# Editing a nanobody against an ABM domain-containing protein

An aspartate sits in a loop of an ABM domain-containing protein from Mycoplasmatota, offering a negative charge beside a serine and a patch of nonpolar side chains. This is the site addressed here by a 120-residue nanobody. All structures are computer models, and every effect on binding is predicted from them rather than measured.

Target: MYVTTRVLKMEKGHKDSFITRFNQPFVLQSFDGFVKREVLIDERNKSYDLYRISVYFESRQAYINWEGSETHKAMHQNPNGHKKEMPGLIEASRETFHELVTLYKNE

Starting nanobody: QVQLQESGGGLVQAGGSLRLSCAASGSIERINGMGWYRQAPGKQRELVAHSLIGGATVYADSVKGRFTISRDNAKNTVYLQMNSLKPEDTAVYYCNAIIRDTSGRRGEYWGQGTQVTVSS

Predicted starting complex, target first:
Amino acid sequence: MYVTTRVLKMEKGHKDSFITRFNQPFVLQSFDGFVKREVLIDERNKSYDLYRISVYFESRQAYINWEGSETHKAMHQNPNGHKKEMPGLIEASRETFHELVTLYKNE
Amino acid sequence: QVQLQESGGGLVQAGGSLRLSCAASGSIERINGMGWYRQAPGKQRELVAHSLIGGATVYADSVKGRFTISRDNAKNTVYLQMNSLKPEDTAVYYCNAIIRDTSGRRGEYWGQGTQVTVSS
């Protein structure tokens, strides 16, 4: 699997809006090679919450096809300027990984 | 070879209704999703509504409650019922489909667009 992650450092108090936003249906779900999107939170820091938004693709090519799609471009027509309009965003970064090994629980 | 054929655009008075249709044809193995985007003069293309794989729907906030998307999977056709139309809805409406063709090509397909004009 190919995994792309956005890491967001957010001011406290935005957790409920993230839950609402990331539970919505999203056009990416119809693209071939999409596997899942997951959102993780770390609330341990007193000044901010740290979010990891990971999108899992079957392959790097599936990710490239999404990134280059007209659908993706249309959703990001106002990319950097409107991302700064996210209330409470402190910092954002990206991580990209290939899955090396997965071990599942015994059934 | 996959083609999208749109119909149903036109001129309508504010408060009126239009129904757009888009039929997909050609060498289709699977349609994962179908929907509509629009582009007004001098603006960027924006999502209007999409019928996703598995049956969920997405709407732009500006059209929720006024527009309804539906699909007829047997006909490979998506419909957009547009009610309570406003001058701000004036745009070229593009059909979009996410399709795997019978040669194994995967990706998105676009119609040629249909003009919707809402006069005040």

Numbering is sequential along each chain, without an antibody scheme. Each round edits the working design, the best found so far.

## Round 1: p.Gly33Phe

The nanobody's Gly33, in CDR1, just grazes target Ser30. With phenylalanine there, the variant is a much poorer predicted binder. It yields no reliable pose, perhaps because the ring has no room, and glycine stays.

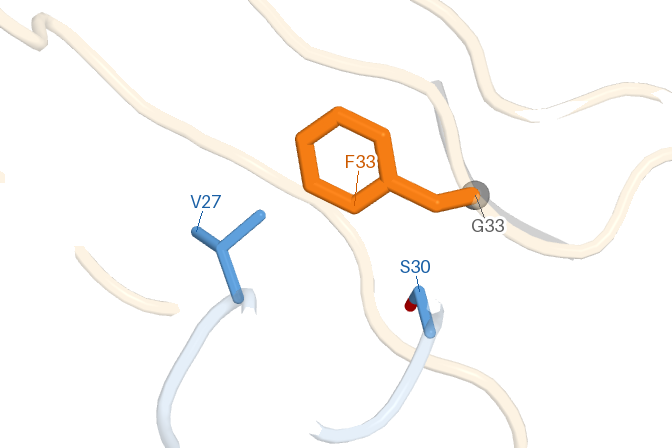
p.Gly33Phe overlaid on the earlier pose near target Val27 and Ser30, with the old residue gray, the new orange and the target's blue. Dashes in these pictures mark polar contacts in a single prediction; the text goes by what most predictions agree on, which may be fewer bonds.

## Round 2: p.Leu52Ile

Leu52, in CDR2, lies against target Pro25, Phe26 and Val27. The isoleucine variant outperforms in silico and becomes the working design.

Ile52 rests on target Gln29 instead. Nanobody Ile53 loses its hold on Ser30, but His50 gains a hydrogen bond to that serine, Leu47 meets Val27 and Val58 reaches Phe26. Branching closer to the backbone may let the surrounding surface settle more favorably.

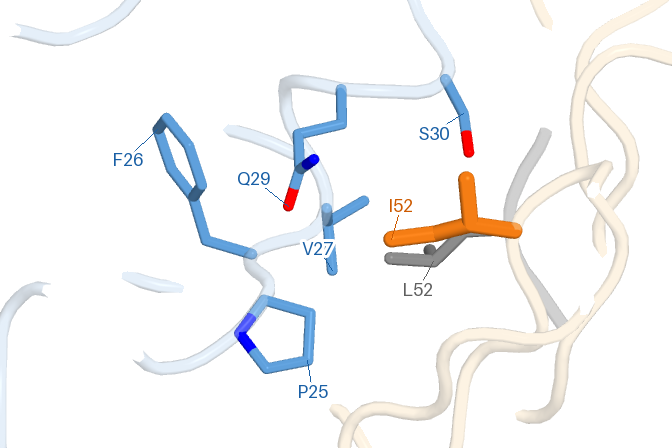
p.Leu52Ile beside target Pro25, Phe26, Val27, Gln29 and Ser30.

## Round 3: p.Gly33Gln

Glutamine replaces the CDR1 glycine that brushes target Ser30. This variant underperforms badly in silico and is dropped. No dependable pose emerges, suggesting that a flexible, polar side chain fits no better than a ring.

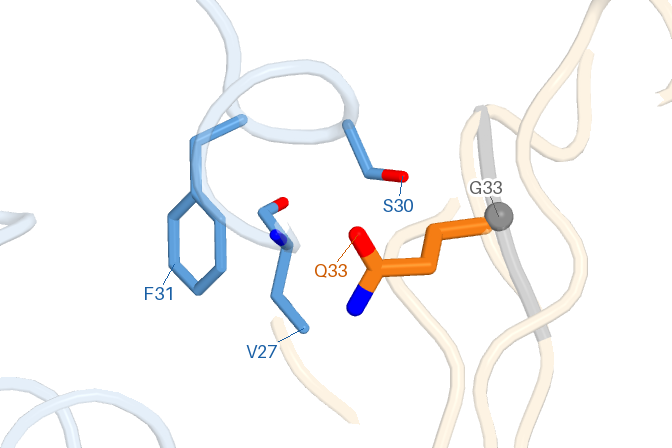
p.Gly33Gln overlaid on the earlier pose near target Val27, Ser30 and Phe31.

## Round 4: p.Thr57Met, p.Val58Met and p.Glu108Ser

In CDR2, Thr57 skims target Pro25, while Val58 covers Pro25, Phe26 and Val27. In CDR3, Glu108 lies against target Ser69 and Glu70, hydrogen-bonding to the Glu70 and Thr71 backbone and the Thr71 side chain.

The combination is a poorer predicted binder and is set aside. Its pose is uncertain. Losing the carboxylate could matter, but the edits cannot be judged separately.

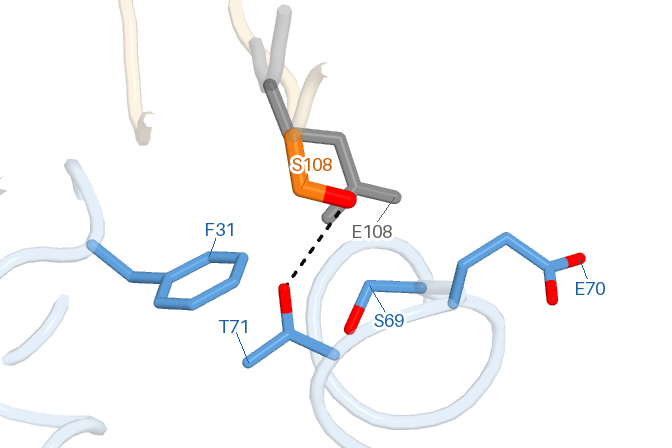
p.Glu108Ser beside target Phe31, Ser69, Glu70 and Thr71.

## Round 5: p.Asn32Asp

The nanobody's Asn32, in CDR1, nestles against target Ser30 and hydrogen-bonds to both Ser30 and Asp32. Aspartate makes it a far poorer predicted binder, so asparagine stays.

The model finds no convincing placement. Although similar in shape, aspartate lacks the amide hydrogen-bond donor and probably repels the target's Asp32.

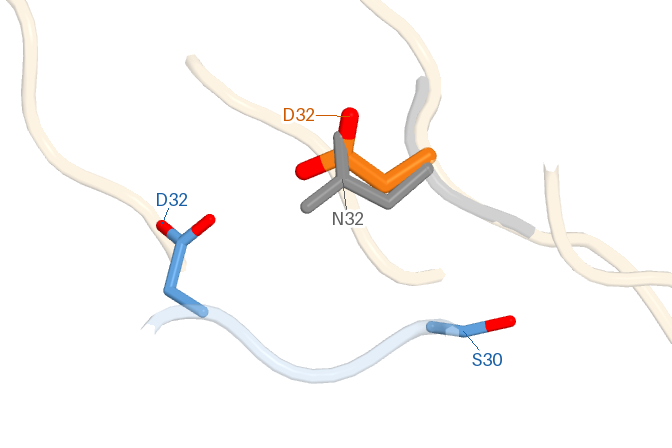
p.Asn32Asp overlaid on the earlier pose near target Ser30 and Asp32.

## Round 6: p.Gly33His

Histidine takes the place of Gly33, at the edge of target Ser30. In silico, the variant underperforms by a wide margin and is discarded. Its pose is unresolved; the polar ring may simply be too bulky.

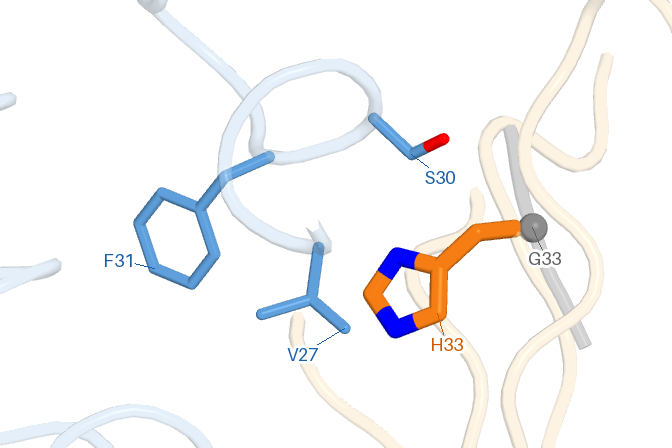
p.Gly33His beside target Val27, Ser30 and Phe31.

## Round 7: p.Gly33Ile

The same glycine, scarcely touching target Ser30, becomes isoleucine. The result is a much poorer predicted binder, with no trustworthy pose, and glycine remains. Aromatic, polar and aliphatic replacements all fare alike, which points to limited space or a backbone shape that needs glycine.

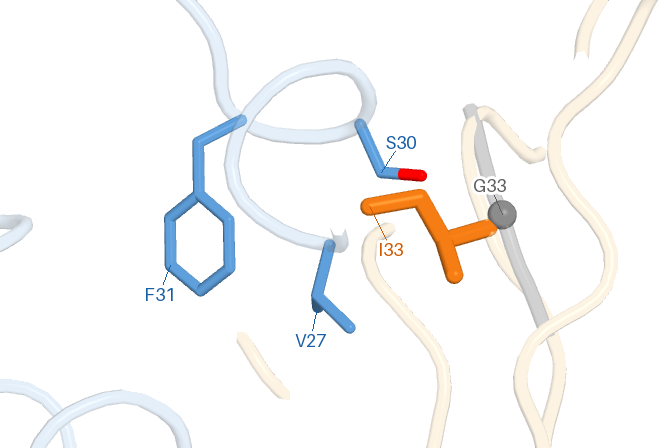
p.Gly33Ile overlaid on the earlier pose near target Val27, Ser30 and Phe31.

## Round 8: p.His50Phe

His50, in CDR2, leans on target Val27 and hydrogen-bonds to Ser30. The phenylalanine variant underperforms in silico and is not kept. It cannot be placed with confidence, but a ring without nitrogens plausibly leaves the serine short of a partner.

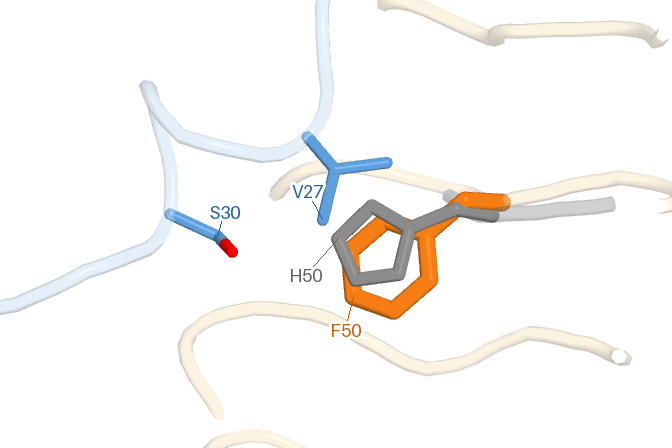
p.His50Phe beside target Val27 and Ser30.

## Round 9: p.Ile52Lys

Lysine replaces the CDR2 isoleucine resting on target Gln29. This is a poorer predicted binder, so Ile52 stays.

Lys52 still contacts Gln29, and framework Tyr37 reaches target Thr71, but nanobody Asn32 loses its backbone hydrogen bond to Ser30. A long, charged side chain may seat the neighboring loop less well, though the contacts do not settle the cause.

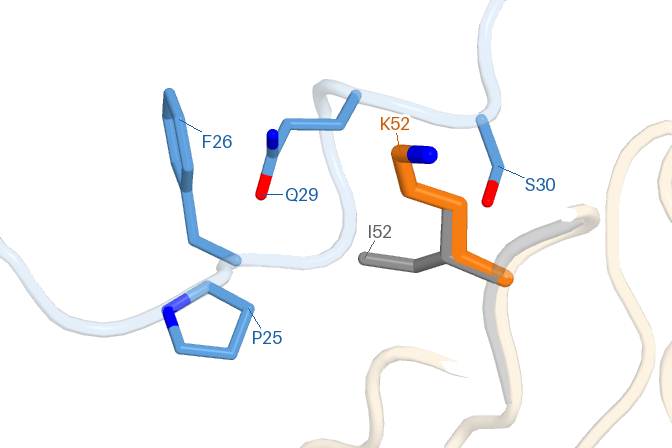
p.Ile52Lys beside target Pro25, Phe26, Gln29 and Ser30.

## Round 10: p.His50Leu

Leucine replaces the histidine that bridges target Val27 and Ser30. The variant falls far behind as a predicted binder, and His50 is retained. No reliable pose results. Like phenylalanine, leucine cannot make the side-chain hydrogen bond, and lacking a flat ring may cost it more.

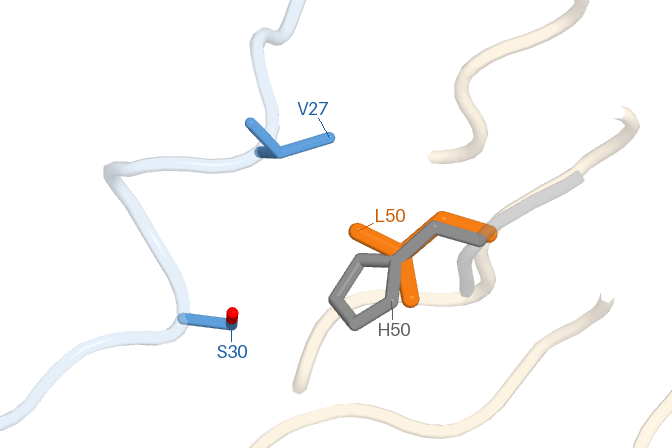
p.His50Leu beside target Val27 and Ser30.

## Round 11: p.Ala56Pro, p.Thr57Val and p.Arg106Asn

In CDR2, Ala56 sits against target Pro25, which Thr57 only brushes. Arg106, in CDR3, lies against target Asp32 and forms a salt bridge with it.

Together, the edits underperform heavily in silico and are abandoned. The pose is uncertain, and neither proline's backbone constraint nor the removed charge can be singled out.

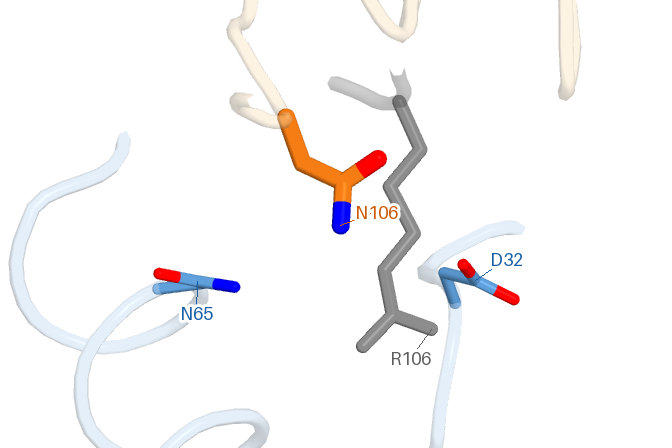
p.Arg106Asn beside target Asp32 and Asn65.

## Round 12: p.Glu108Asp

Glu108, in CDR3, contacts target Ser69 and hydrogen-bonds to Glu70 and Thr71. Shortening it to aspartate gives a better predicted binder, which becomes the working design.

Asp108 keeps the hydrogen bonds and now lies against Ser69 and Thr71. Nanobody Asn96 gains a hydrogen bond to Thr71 and Trp110 settles against it, while Gln44 loses a hydrogen bond to target Gln77. The shorter carboxylate probably draws CDR3 nearer the start of this target helix, where backbone NH groups suit a negative charge.

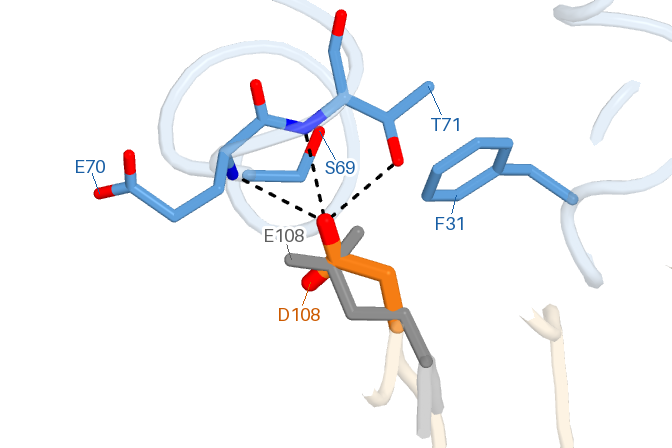
p.Glu108Asp beside target Phe31, Ser69, Glu70 and Thr71.

## Round 13: p.Arg30Tyr

Arg30, in CDR1, forms a salt bridge with target Asp32. Tyrosine there makes a much poorer predicted binder, and arginine stays.

Tyr30 hardly reaches the aspartate, and framework Glu46 loses contact with target Pro79. The missing charge pair is the likeliest explanation.

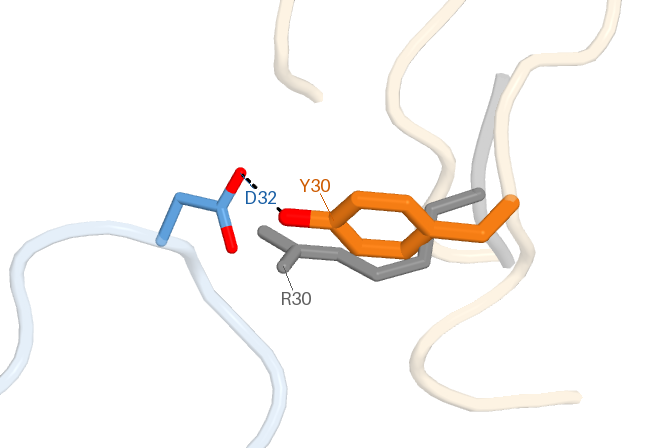
p.Arg30Tyr beside target Asp32.

## Round 14: p.Val58Ile, p.Ile98Leu and p.Arg100Asn

Val58, in CDR2, rests on target Pro25 and Phe26. In CDR3, Ile98 lies against target Ser30 and Phe31, and Arg100 now only grazes Asp32.

This set greatly underperforms in silico and is not carried forward. It has no dependable pose. Altered packing or reduced positive charge could contribute, but no edit is isolated.

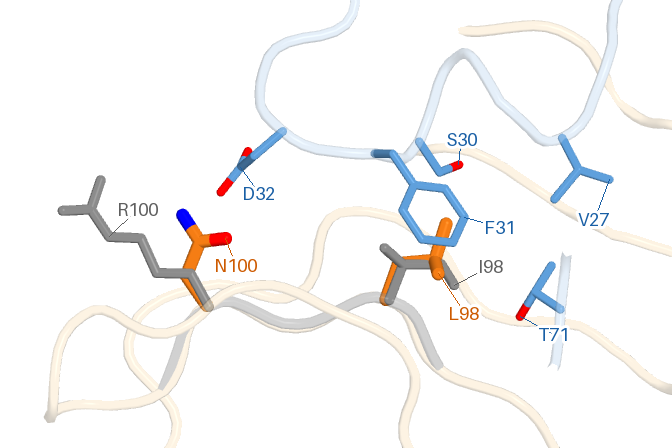
p.Ile98Leu and p.Arg100Asn overlaid on the earlier pose near target Val27, Ser30, Phe31, Asp32 and Thr71.

## Round 15: p.Val58Ile, p.Asn96Met and p.Arg106Ser

Val58 contacts target Pro25 and Phe26. In CDR3, Asn96 hydrogen-bonds to target Thr71, and Arg106 is salt-bridged to Asp32. The variant outperforms in silico, and all three edits enter the working design.

Ile58 extends to Val27, Met96 lightly touches Val27 and Thr71, and Ser106 contacts and hydrogen-bonds to Asp32. Nanobody Asp108 also reaches Phe31. Asn32 loses its backbone hydrogen bond to Ser30, while framework Tyr37 and Glu46 leave target Ala74 and Pro79. Fuller nonpolar packing may outweigh these losses, but the credit belongs to the set, especially as Ile58 also appears in round 14.

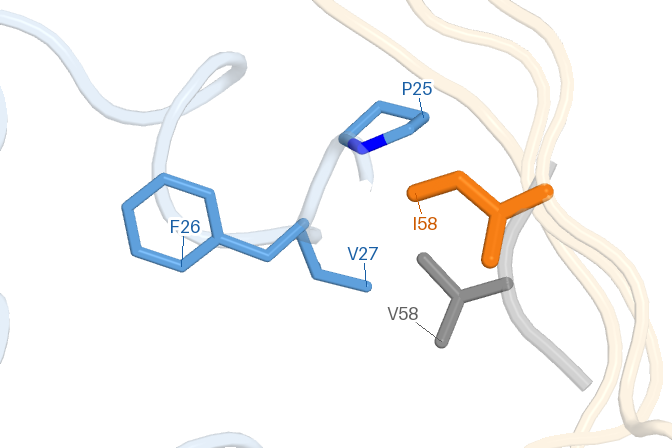
p.Val58Ile beside target Pro25, Phe26 and Val27.

## Round 16: p.Asn32Tyr

Nanobody Asn32 still lies against target Ser30, hydrogen-bonding to its backbone and to Asp32. With tyrosine, the design is a far poorer predicted binder, so the edit is dropped. No credible pose emerges. As with aspartate, losing the amide probably breaks these bonds, and the ring may add crowding.

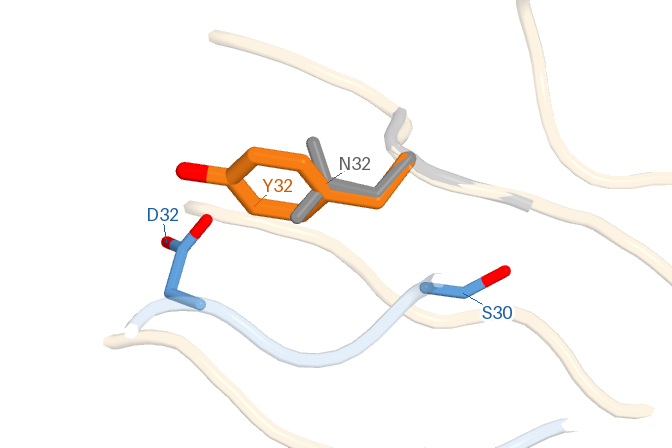
p.Asn32Tyr overlaid on the earlier pose near target Ser30 and Asp32.

## What the target wants

The best design comes from round 15 and carries p.Leu52Ile, p.Val58Ile, p.Asn96Met, p.Arg106Ser and p.Glu108Asp. It is a far better predicted binder than the start, although confidence in its modelled interface is only moderate.

Final nanobody: QVQLQESGGGLVQAGGSLRLSCAASGSIERINGMGWYRQAPGKQRELVAHSIIGGATIYADSVKGRFTISRDNAKNTVYLQMNSLKPEDTAVYYCMAIIRDTSGRSGDYWGQGTQVTVSS

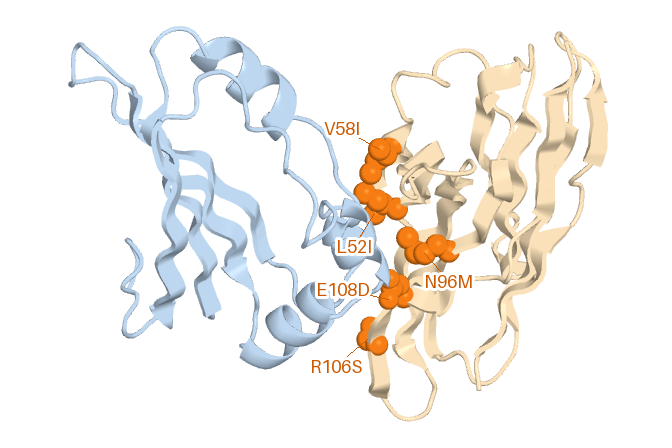
The final complex, with the target pale blue, the nanobody pale orange and side chains that differ from the start as orange spheres.

Around target Asp32, the predictions favor positive charge and hydrogen-bond donors: the nanobody's Arg30 and Arg100 form salt bridges, while Asn32 and Ser106 supply hydrogen bonds. Target Ser30 appears to suit the amide of Asn32 and the polar ring of His50, with glycine at nanobody position 33.

Along target Pro25 to Phe31, the favored design packs with aliphatic side chains: Leu47, Ile52, Ala56, Ile58 and Ile98. At target Ser69 to Thr71, the predictions prefer the short carboxylate of Asp108, with Trp110 alongside.

On the nanobody, they argue against bulk at position 33, aspartate or tyrosine at 32, nonpolar replacements for His50, lysine at 52 and trading Arg30 for tyrosine.